# Substitutions in a minibinder against the GTPase RsgA

The target is the GTPase RsgA from Roseobacteraceae.

Target sequence: MTRDYSNFLLQPARDAGTHANLSPLQALGWHPFFAQQISVDELTATPPVRVVEVHRNGLHVLGENVDAMLPPRPNVTVGDWLMLDSSHPRSSRVLERTSLIKRRAPGTDRQEQLIAANIDTAFIVTSCNQDFKVARLERYAALAFEAGITPVIVLTKTDLVMDAQSYIDAARSVIHGQEIGQLWSRALDV

Starting binder sequence: DRFLFEELLEALAKFVKPGDVENAVIFFGDKIFVVEFPRKRSRRRFRVRQIDDDGKFIVLRNLRS

All structures and outcomes here are computed predictions, and none has been checked in the laboratory.

## The binder's strands

From what the model says, V25A/V34L likely has no real effect on binding relative to the starting design, which remains the template (the best design so far). In the binder's first strand, V25 packs against target I101 and I119 while its backbone pairs with target T121 and F123. Alanine keeps the pairing but loses the packing. In the second strand, the longer L34 retains target A116 and also reaches V78, and the pose shifts. The gain may offset the loss, but the two are not tested separately.

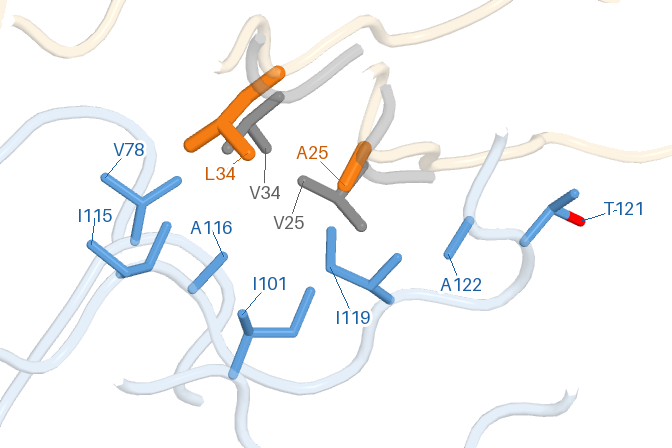
V25A/V34L near target V78, I101, A116 and I119, with old side chains in gray, new ones in orange and target residues in blue. These views use one predicted model apiece and draw its polar contacts as dashes; the text follows the consensus of the predictions, so the two can differ.

K31Q is predicted to leave the design an equally good binder, and the template is unchanged. The lysine, in the binder's second strand, only grazes target Y140, and glutamine makes no lasting contact. A like-charge approach between binder K56 and target R56 also disappears, without evident benefit. Position 31 appears to contribute little.

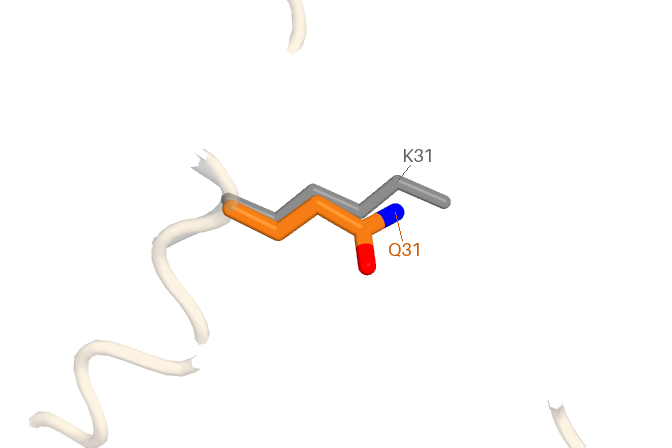
K31Q, with no target residue near enough to be drawn.

With R49Y, predicted binding goes up, and this candidate becomes the template. In the binder's third strand, R49 lies against target E53 and forms a salt bridge with it. Tyrosine gives up the salt bridge but packs on both V52 and E53 and hydrogen bonds to the V52 backbone. A broad ring with a polar tip plausibly suits this target strand better than a flexible charge. Farther away, binder helix residues L8, A11 and L12 gain contacts with target V190, L188 and W184, respectively, while binder G29 loses its backbone hydrogen bond to target Y140.

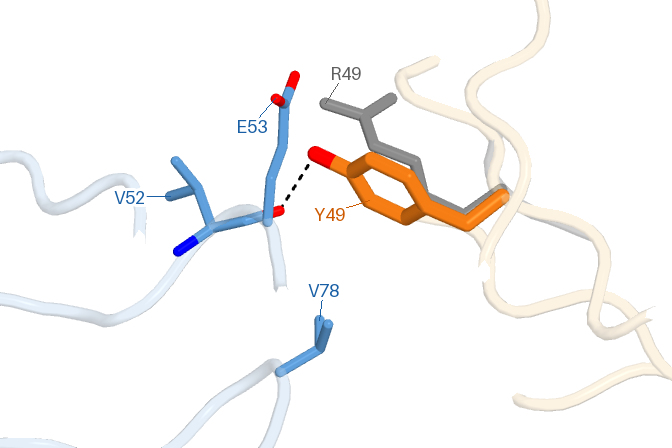
R49Y beside target V52, E53 and V78.

## Loops flanking the first strand

The D20E variant is expected to bind the target about as tightly as the template and is not carried forward. Aspartate and glutamate at this binder loop position both make only marginal contact with target D120. The charge is conserved and the added length finds no partner, consistent with the neutral result. Binder L8 loses contact with target V190 at no apparent cost.

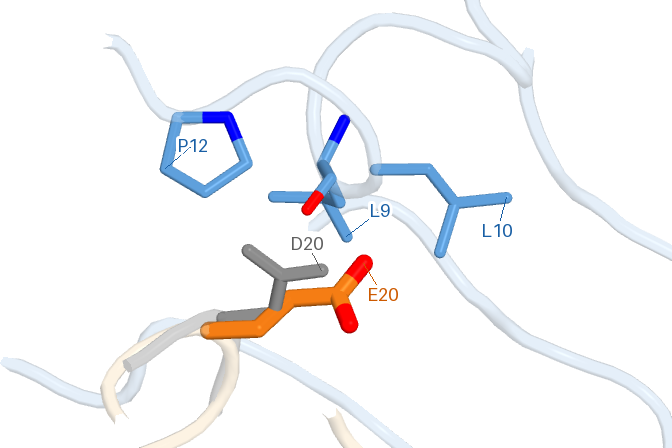
D20E with target L9, L10 and P12.

According to the model, V21P likely diminishes binding, so the template stands. Binder V21, in the loop leading into the first strand, packs on target T121 and F123. Proline instead meets target L22 and A27 in a shifted pose. The binder helix also rearranges: the contacts gained with R49Y are lost, A11 moves to target L183, and F15 meets target F123 and G181. Proline restricts the backbone and lacks an amide hydrogen, which may keep this loop from seating as it does with valine.

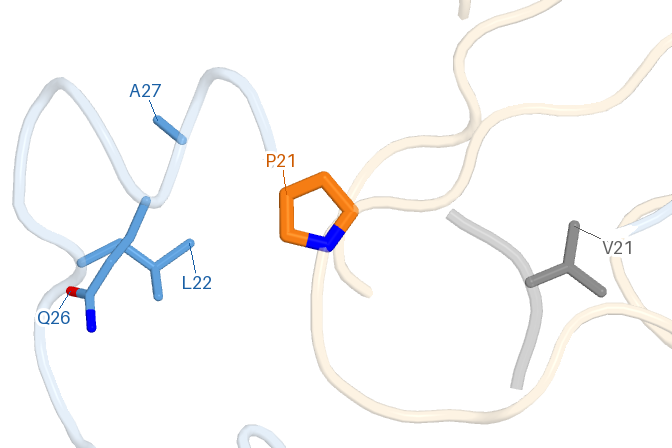
V21P with target L22, Q26 and A27, the old binder superposed on the new pose.

G29Y/R39H leaves the design a far weaker binder in the prediction and is discarded. Binder G29, in the turn after the first strand, lies lightly against target V125, R136 and Y140. The variant adopts a different pose, with Y29 packing on target G29, H31, I119 and D120 and hydrogen bonding to H31. Binder R39, in a later loop, packs on target A27, whereas histidine has no stable partner. The turn may need glycine's small size and flexibility, although either substitution could be responsible.

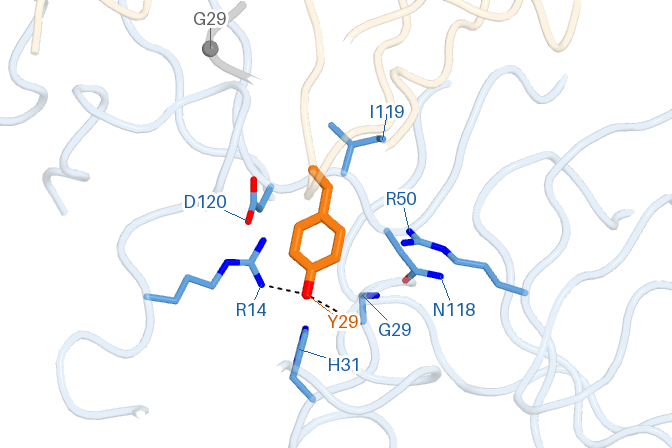
G29Y with target G29, H31, I119 and D120, the old binder superposed on the new pose.

## The helix and the sheet

Modelled binding stays put with L4E/A11S, as does the template. Both positions lie in the binder helix. L4 only brushes target D189 and V190, and glutamate packs on V190. S11 packs on target L188 just as alanine does. Since the packing survives, these positions seem able to accept polar side chains.

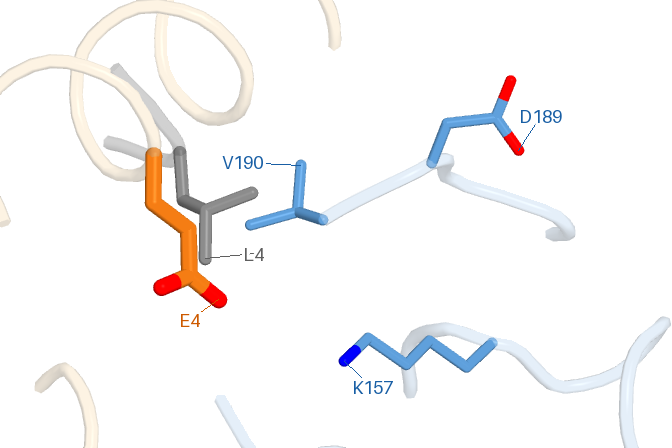
L4E near target K157, D189 and V190.

The R47Y variant is predicted to hold the target less tightly than the template and is set aside. R47, in the binder's third strand, hardly contacts target L62, whereas tyrosine packs on target V52. Binder G29 regains its hydrogen bond to target Y140, and binder L12 loses target W184. These contacts do not clearly explain the decline, but the benefit of tyrosine at position 49 evidently does not extend to its neighbor on the strand.

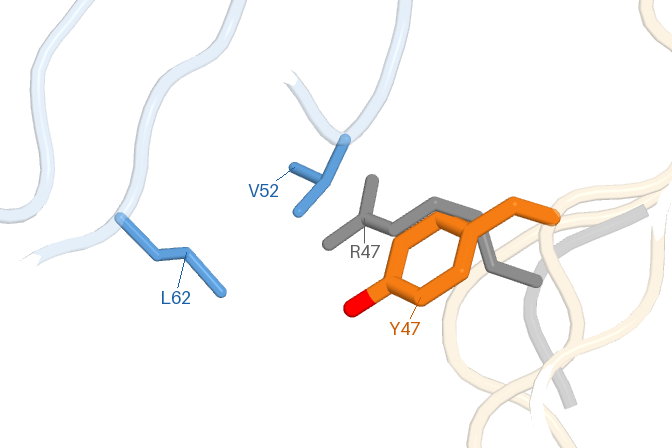
R47Y with target V52 and L62, the old binder superposed on the new pose.

The model indicates that F27E/R39Q likely diminishes binding severely, and the template is retained. Binder F27 pairs through its backbone with target F123 and V125 and sets its ring against I124 and Y140, while binder R39 rests on target A27. The variant cannot be placed reliably, so its contacts are unknown. Burying a carboxylate in place of an aromatic ring is a plausible cause, but a contribution from R39Q cannot be excluded.

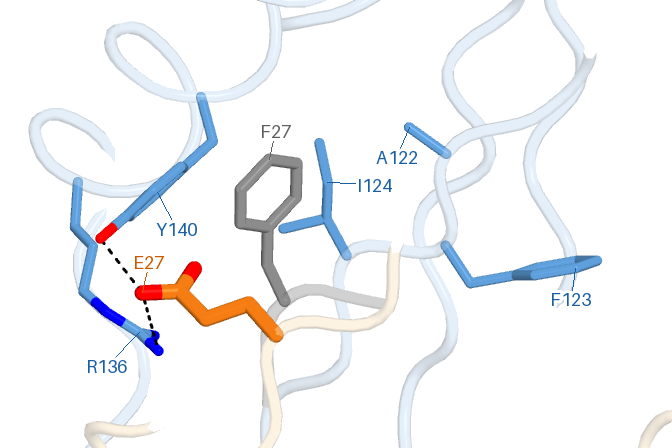
F27E among target F123, I124, R136 and Y140.

E7R/F57Y leaves the design about as good a binder in the prediction and is not adopted. In the binder helix, E7 scarcely reaches target D189 and V190, whereas arginine hydrogen bonds to the D189 backbone. In the fourth strand, F57 packs on target V54, V78 and I115. Tyrosine keeps V54 and V78 and trades the I115 packing for hydrogen bonds to target T77 and the backbone of L114 and I115. Binder F28 also gains target V190. The new hydrogen bonds may simply repay the cost of removing these polar groups from water.

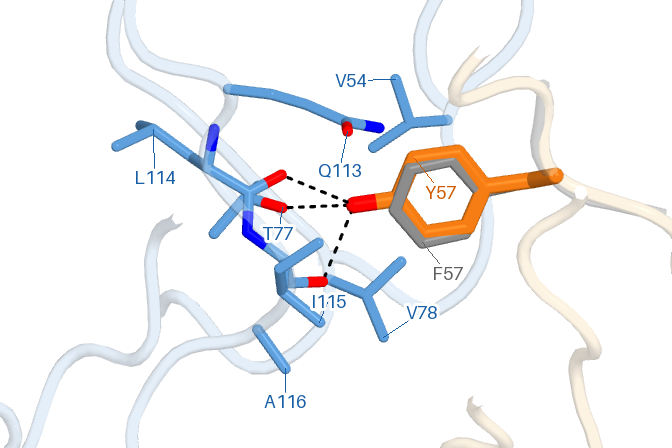
F57Y near target V54, T77, V78, L114 and I115.

With I26H/I32Y, computed binding falls sharply, and the template is kept. I26, in the binder's first strand, packs on target F123, and I32, in the second, packs on target R103 and I115. No dependable pose emerges for the variant. Both substitutions replace a branched aliphatic side chain with a more polar ring, which may fit these sites poorly, though their separate effects are unresolved.

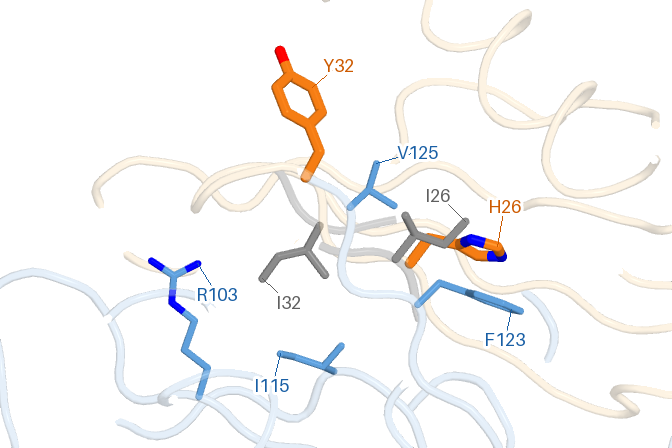
I26H/I32Y with target R103, I115, F123 and V125.

## Around the rim of the interface

The E22M/R39Y variant is expected to bind far less tightly than the template and is dropped. Binder E22, just before the first strand, makes a backbone hydrogen bond to target D120, whereas methionine has no persistent contact. Y39 only skims target A27, on which R39 packs. As the pose shifts, binder L8, L12 and F15 lose target V190, W184 and R186, respectively. Binder L4 and F15 gain target V190 and F123, and binder G29 bonds to target Y140, evidently without compensating. Every candidate lacking R39 fares much worse, which suggests a role for the arginine, but each also carries another substitution.

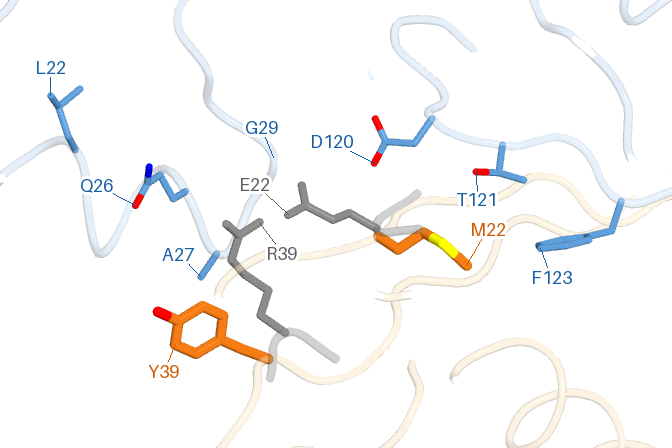
E22M/R39Y near target L22, A27, D120 and T121.

From what the model says, R47M likely diminishes binding, and it does not replace the template. Arginine's slight contact with target L62 gives way to methionine packing on target E53, while binder Y49 loses its own packing on E53. Methionine may therefore compete with Y49. Since tyrosine at position 47 is also unfavorable, a shared explanation could be the loss of positive charge near the acidic E53, although R47 forms no salt bridge with it.

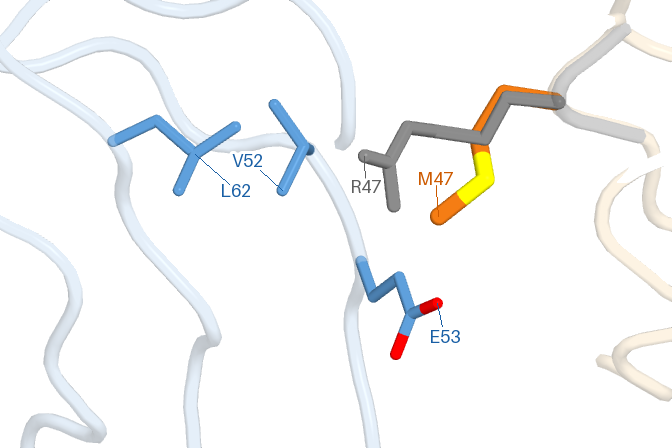
R47M with target V52, E53 and L62.

E22I/V25L makes the design a weaker predicted binder, so the template stays. I22 loses the backbone hydrogen bond to target D120 and lies loosely near target A27, L28, G29 and R50. L25 preserves the strand pairing and the packing on target I101 and A122, but loses I119. The pose shifts, and binder L8, F15 and V21 lose target V190, R186 and F123, respectively. Both hydrophobic replacements of E22 coincide with loss of the D120 bond, perhaps through a change in loop shape, but neither is tested alone.

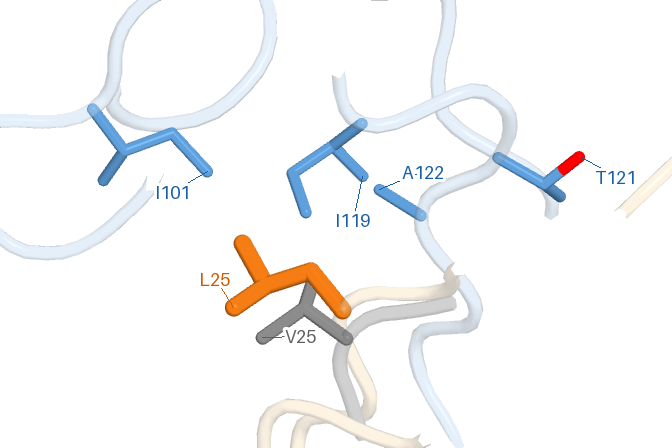
V25L with target I101, I119, T121 and A122.

Predicted binding goes up with E7R/F15R, and this candidate becomes the template. In the binder helix, R7 replaces a marginal glutamate contact with a salt bridge to target D189. R15 packs on target W184 and R186 as phenylalanine does, despite bringing a like charge near R186. Elsewhere, binder R61 gains a salt bridge to target E53, binder G29 recovers its hydrogen bond to target Y140, and binder L8 loses target V190. Matching the charge of D189 is a plausible benefit, but E7R gives no net gain alongside F57Y, so the credit belongs to the pair.

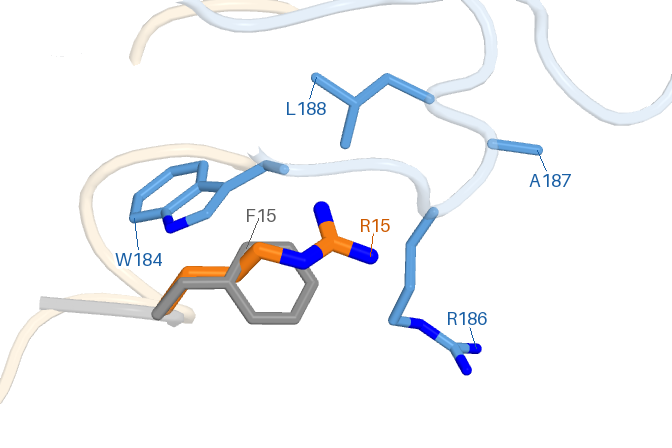
F15R with target W184, R186, A187 and L188.

## The complete interface

The best design overall is E7R/F15R/R49Y. It is predicted to bind far better than the starting design, with a confidently modelled interface.

Final binder sequence: DRFLFERLLEALAKRVKPGDVENAVIFFGDKIFVVEFPRKRSRRRFRVYQIDDDGKFIVLRNLRS

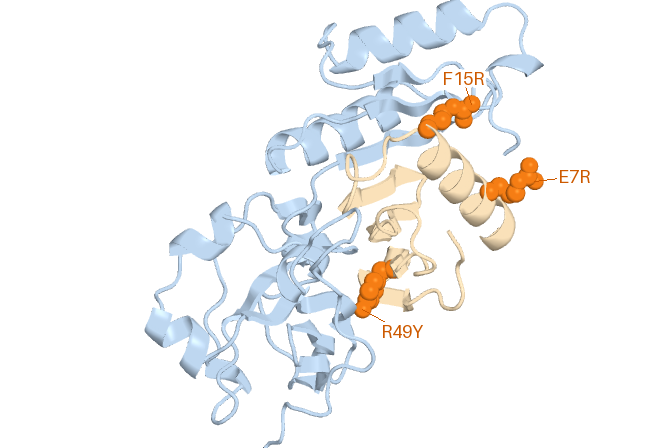
The final complex, with the target in pale blue, the binder in pale orange and side chains that differ from the start as orange spheres.

The predictions favor a binder whose residues 23 to 27 pair with the backbone of target D120 to V125, supported by hydrophobic side chains. Binder V25 meets target I101 and A122, I26 meets F123, and the F27 ring meets I124, Y140 and L143. Binder I32 and F57 cover target I115. At position 49, the predictions prefer tyrosine, which packs along target V52 to V54 and hydrogen bonds to that backbone. On the helix, they favor L8 and L12 against target V125, F123 and V154, together with paired arginines at 7 and 15 facing target D189 and W184.

Binder positions 4, 11, 20 and 31 appear tolerant of the polar substitutions tried. The predictions disfavor proline at 21 and tyrosine or methionine in place of R47. Less certainly, because the evidence comes from paired substitutions, they argue against charge at 27, polar rings at 26 and 32, bulk at 29, hydrophobic replacements of E22 and removal of R39.